# A minibinder for a phage membrane lipoprotein

The surface this binder covers runs along a helix of the target, across the neighbouring strands and out to the C-terminal tail, mixing hydrophobic side chains with lysines. The target is a membrane lipoprotein from unclassified Caudoviricetes.

Target sequence: MLPNLQKSYPVLISSVLLGCGNPVILSESYSTEQQAVVRFLKDNIITLKILTSQQEMLGWVLKCGDGFKHTVAEVGGLSNILTPPKVSGCKVSALVHTHPRVPKGYTVDFFSEEDIKTTYRWNSYILSQENCNIRFGSKLKNRDGTLLGKLKFCK

Starting minibinder, 91 residues: MFDDLLSPEERREAERTLEAALSLIDDFEREVRRRRGREPVVLEAEAAGPRMRLVYEGPGRIRAEVEAPDEILAAILANALLASAAYRLSR

All structures and outcomes here are computed predictions rather than measurements, and real binding may differ.

At the start, the binder's N-terminal loop lays Phe2 and Leu5 against target Leu41 and its neighbours. Its first helix pairs Glu10 with target Lys42 and rests Arg11 on target Phe153, while its second helix crosses target Ile25, Val72 and Thr47. Each mutant is made from, and compared with, the best design so far, which I call the working design.

## Arg11Phe, Glu67Ser and Asn79Val

With phenylalanine in place of Arg11, serine in place of Glu67 and valine in place of Asn79, predicted recognition of the target is far poorer. No reliable complex emerges, so I can read only the old contacts. Glu67 has no stable partner, but Arg11 lies on target Phe153, and Asn79 hydrogen-bonds to the backbone of target Ala73, which a valine side chain cannot do. Either change could matter, and the starting design stays.

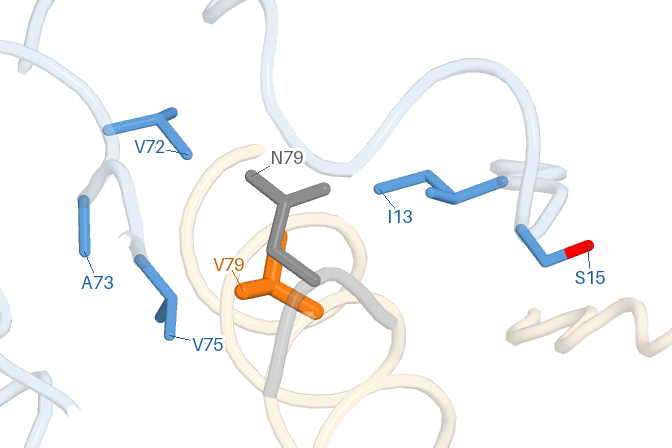
Valine in place of binder Asn79, with the old side chain gray, the new one orange and target residues including Val72, Ala73 and Val75 blue. Dashes in these pictures mark polar contacts in a single prediction; a bond that most other predictions lack is treated as absent in the text.

## Ala75Ile

Carrying isoleucine in place of Ala75, the binder improves in predicted binding. This second-helix position trades target Val72 for Val11, and I suspect the longer hydrophobic side chain helps by reaching the target's N-terminal segment. Binder Ala14 also gains target Ile46, although Asn79 loses its hydrogen bond. This becomes the working design.

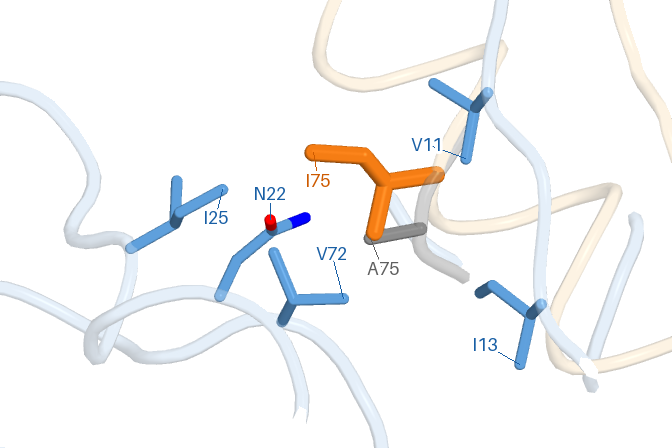
Isoleucine in place of binder Ala75, with target Val11, Ile25 and Val72.

## Arg11Met and Ile75Thr

On this prediction, methionine in place of Arg11 and threonine in place of Ile75 would make binding much weaker. The old residues meet target Phe153 and Val11, respectively, whereas the mutant cannot be placed with confidence. Removing a charge and putting a hydroxyl at a hydrophobic contact are both plausible causes.

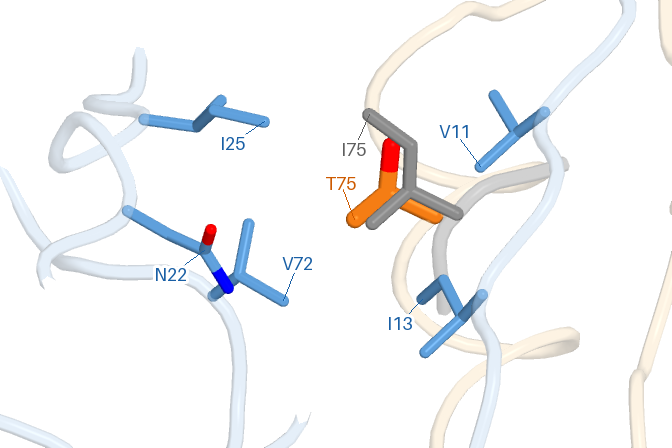
Threonine in place of binder Ile75, with target Val11, Ile25 and Val72.

## Leu5Gln, Ile76Val and Ala83Ile

I'd call glutamine in place of Leu5, valine in place of Ile76 and isoleucine in place of Ala83 a heavy loss for predicted binding. Binder Leu5 nestles among target Leu41, Lys42 and Leu151; glutamine meets only target Lys152, and binder Asp3 loses its backbone bonds to the tail. In the second helix, Val76 keeps target Asn44 and Ile83 keeps target Val75, so I suspect the polar glutamine most.

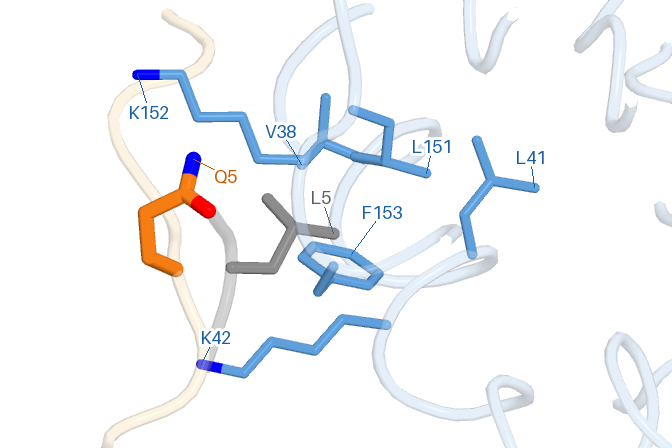
Glutamine in place of binder Leu5, with target Leu41, Lys42, Leu151 and Lys152.

## Val66Met and Glu67Ile

With methionine in place of Val66 and isoleucine in place of Glu67, modelled recognition is poorer. In the working design's third strand, Val66 pairs its backbone with target Val11 and Glu67 hydrogen-bonds to target Ser8. The mutant shifts and loses these bonds, with Ile67 just grazing target Ile13, which suggests this strand edge contributes.

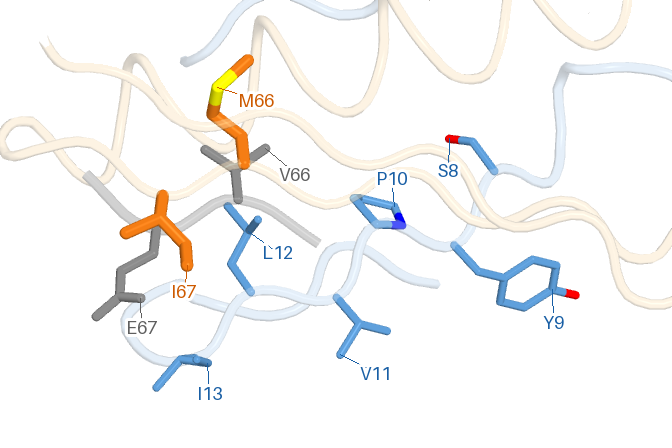
Methionine and isoleucine in place of binder Val66 and Glu67, with target Ser8 through Ile13.

## Leu73Gln, Ile76Gly and Arg91Gln

Carrying glutamine in place of Leu73, glycine in place of Ile76 and glutamine in place of Arg91, the binder is expected to bind better. Position 73, previously unengaged, now hydrogen-bonds to target Asp43. Ile76's packing against target Asn44 gives way to hydrogen bonds from the backbone of binder Gly76 and Leu77 to target Thr47. Glycine usually costs a helix stability, but here it may allow a closer approach. Position 91 stays unengaged. I can't divide the credit, and all three enter the working design.

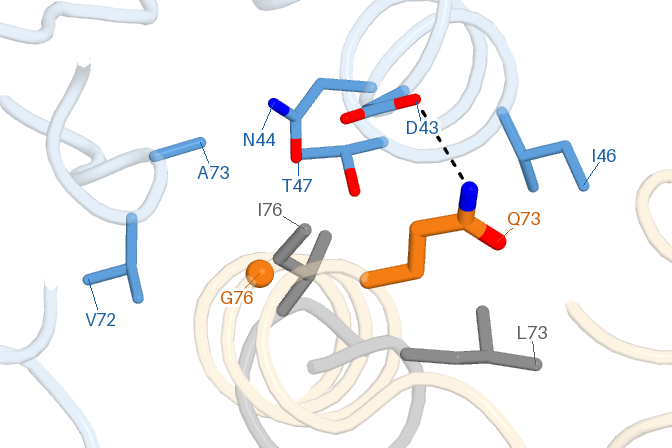
Glutamine and glycine in place of binder Leu73 and Ile76, with target Asp43, Asn44 and Thr47.

## Arg11Ser

On this prediction, serine in place of Arg11 would weaken binding. Arginine can lay its long chain and flat, charged tip against an aromatic ring, whereas serine hardly reaches target Phe153. Binder Phe2 and Ala14 also lose contacts. Made alone, this substitution shows that Arg11 contributes in the model.

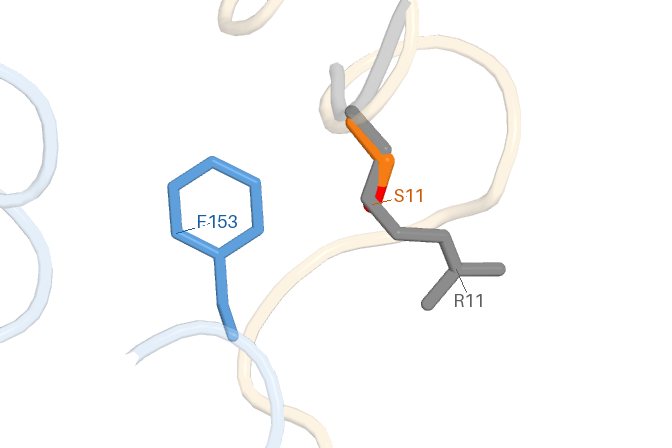
Serine in place of binder Arg11, with target Phe153.

## Tyr87Glu

I'd call glutamate in place of Tyr87 neutral for predicted binding. Near the end of the second helix, tyrosine rests on target Thr52 and Gln54, and glutamate keeps only Thr52 as the binder shifts. The ring seems dispensable here, though the working design retains it.

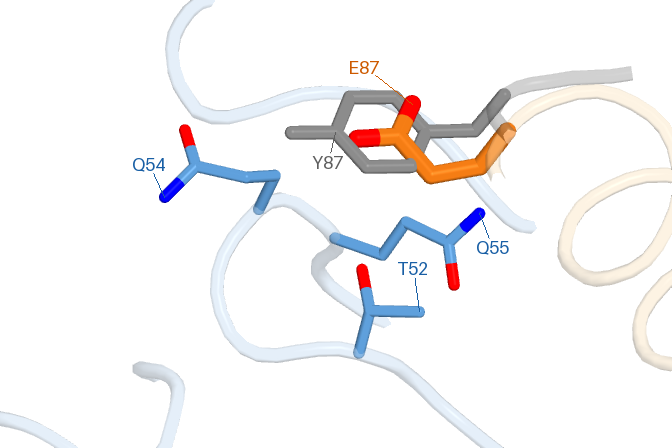
Glutamate in place of binder Tyr87, with target Thr52, Gln54 and Gln55.

## Val42Arg, Arg61Glu and Ile62Val

With arginine in place of Val42, glutamate in place of Arg61 and valine in place of Ile62, predicted recognition is poorer. None of these strand positions holds the target steadily beforehand, and afterwards Arg42 merely brushes target Leu12. Yet the binder moves and loses its backbone bonds to target Thr47, so the effect may be indirect.

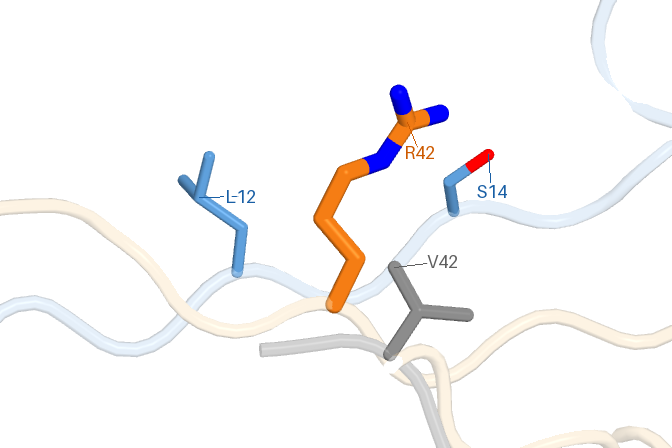
Arginine in place of binder Val42, with the old binder superposed on the new pose beside target Leu12 and Ser14.

## Arg11Val, Leu22Tyr and Ala64Tyr

Carrying valine in place of Arg11 and tyrosines in place of Leu22 and Ala64, the binder is severely impaired in modelled binding. The local contacts don't explain it: Val11 keeps target Phe153, Tyr22 gains a hydrogen bond to the backbone of target Lys49, and Tyr64, like alanine, only skims target Leu12. The binder does shift, losing the backbone bond from its Asp3 to target Lys152.

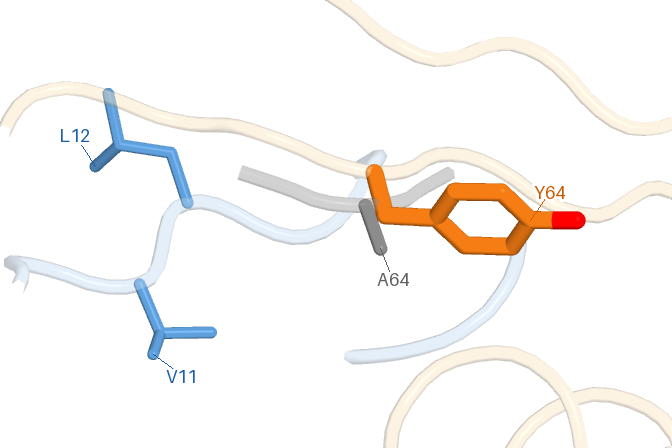
Tyrosine in place of binder Ala64, with target Val11 and Leu12.

## Pro50Arg and Ile72Leu

On this prediction, arginine in place of Pro50 and leucine in place of Ile72 would strengthen binding. Leucine covers the same target residues as isoleucine: Ile25, Leu26, Ser27 and Val72. Position 50, previously clear of any steady contact, just reaches target Ile46. Leucine may fit better, or the second strand may benefit from losing a proline; the contacts don't settle it. Both join the working design.

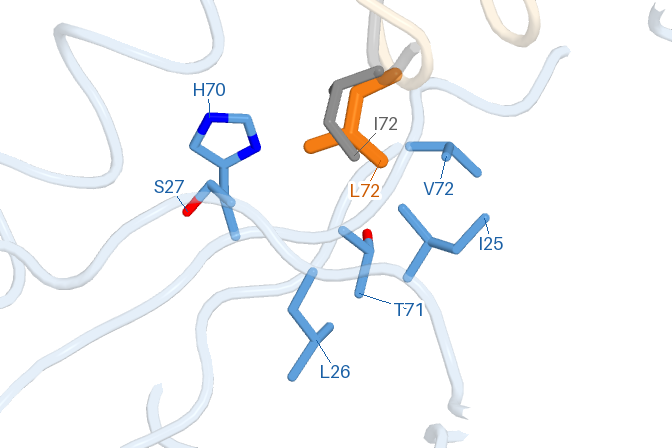
Leucine in place of binder Ile72, with target Ile25, Leu26, Ser27 and Val72.

## Arg61Glu

I'd call glutamate in place of Arg61 neutral for computed binding. Arginine only grazes target Asn4 and Gln6, and glutamate finds no lasting partner, so there is apparently little to lose. Arg61 stays.

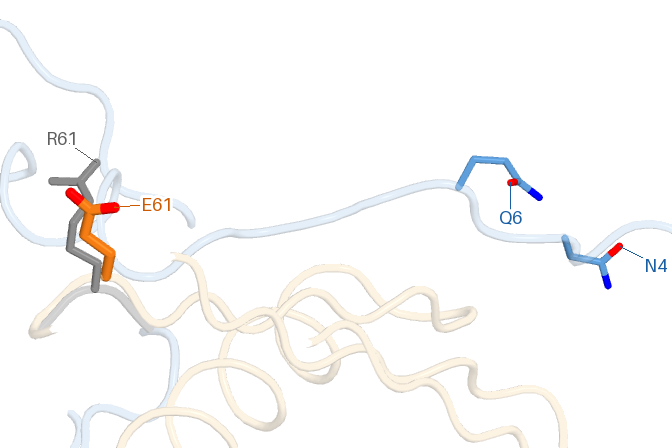
Glutamate in place of binder Arg61, with target Asn4 and Gln6.

## Arg61Glu and Tyr87Glu

With glutamates in place of both Arg61 and Tyr87, predicted recognition is poorer. Position 61 now meets target Val16, and position 87 moves from target Thr52 and Gln54 to Gln55. Each substitution is tolerated alone, although the one at 87 was tested on an earlier working design. Small costs, perhaps from the extra negative charge, may add up.

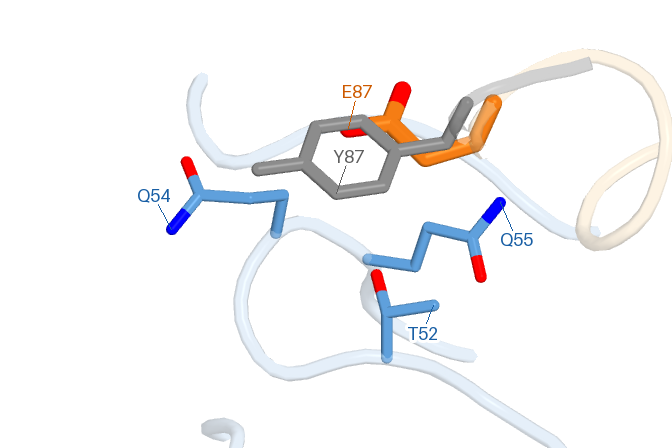
Glutamate in place of binder Tyr87 in the double mutant, with target Thr52, Gln54 and Gln55.

## Asp3Ile and Arg63Ser

Carrying isoleucine in place of Asp3 and serine in place of Arg63, the binder is impaired in predicted binding. Ile3 keeps the backbone bond to target Lys150 and adds contacts along the tail, while position 63 exchanges a glancing touch on target Ser8 for packing against Ser14. However, binder Phe2 loses target Gln34 and Ile134, and binder Leu5 loses target Val38. Those losses may outweigh the gains.

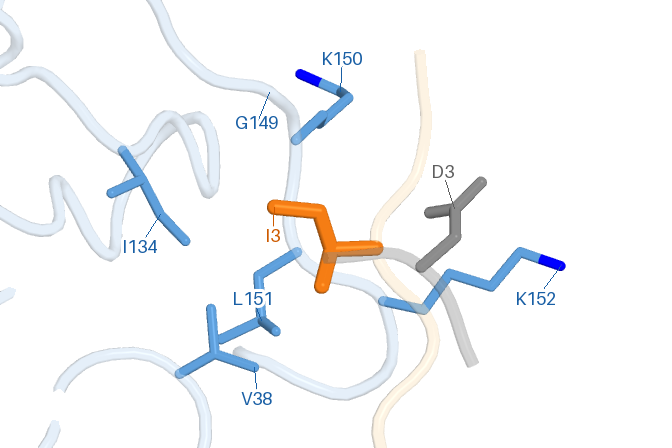
Isoleucine in place of binder Asp3, with target Gly149 through Lys152.

## Leu6Asp

On this prediction, aspartate in place of Leu6 would leave binding about the same. This loop leucine lies against target Lys42 and Phe153, whereas aspartate only skims the tail. New contacts from binder Leu22 and Ile25 to target Ile50 may compensate. The working design keeps leucine.

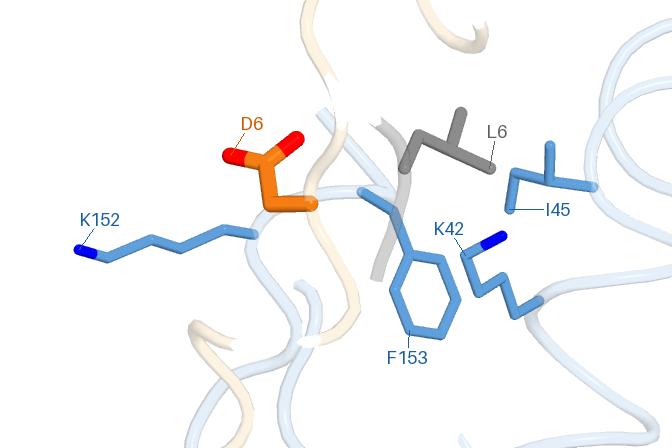
Aspartate in place of binder Leu6, with target Lys42, Lys152 and Phe153.

## Arg11Glu and Tyr87Glu

I'd call glutamates in place of Arg11 and Tyr87 a major loss for predicted binding. Glu11 lets go of target Phe153, and Glu87 only brushes target Thr52, Gln54 and Gln55. The single mutants point toward position 11, though position 87 may add to the damage.

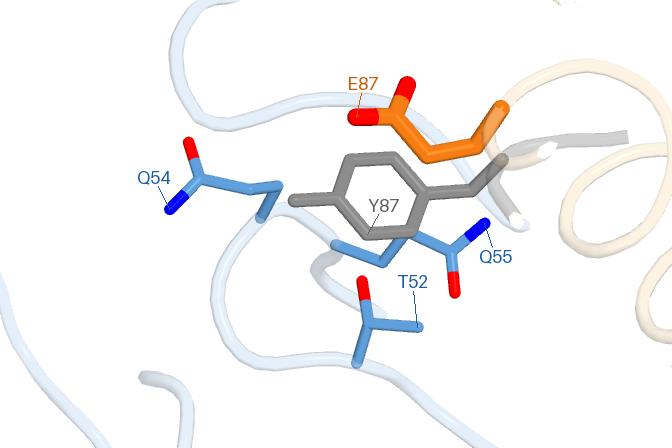
Glutamate in place of binder Tyr87, beside target Thr52, Gln54 and Gln55.

## What the target wants from a binder

The best design carries Arg50, Leu72, Gln73, Ile75, Gly76 and Gln91. Its interface is confidently modelled, and it is predicted to bind far better than the start.

Final sequence: MFDDLLSPEERREAERTLEAALSLIDDFEREVRRRRGREPVVLEAEAAGRRMRLVYEGPGRIRAEVEAPDELQAIGLANALLASAAYRLSQ

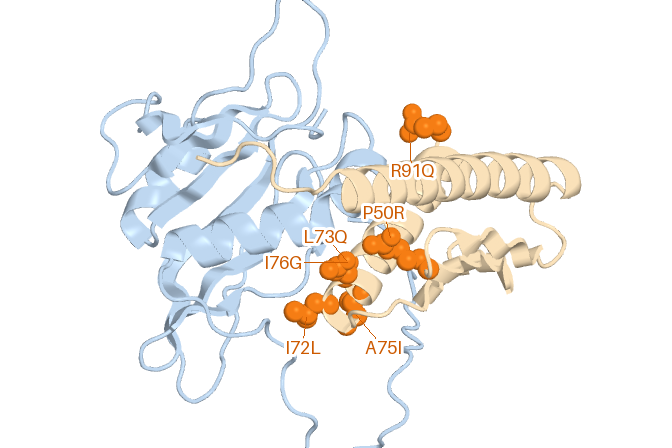
The final complex, with the target pale blue, the binder pale orange and side chains that differ from the start as orange spheres.

Between the target's helix and tail, the predictions favor hydrophobic binder residues at 2 and 5, backbone pairing at 3, and a long, positive arginine at 11 against target Phe153. Binder Glu10 retains its salt bridge to target Lys42, though no mutant tests it.

On the binder's second helix, they favor aliphatic side chains at 72 and 75, with Ile75 finally resting on target Tyr9 and Val72. Polar Gln73 and tiny Gly76, favored as part of one set of substitutions, face target Asp43 and Thr47. Binder Asn79 hydrogen-bonds to target Tyr9 and Ala73, and the third strand, with Val66 and Glu67 retained, lies beside target Pro10.

Binder positions 6, 61 and 87 each tolerate an acidic residue. The predictions argue against making 61 and 87 acidic together, against replacing Arg11 and, less certainly, against polar residues at 5 or 75. They favor keeping the N-terminal loop and second helix seated over adding contacts that disturb them.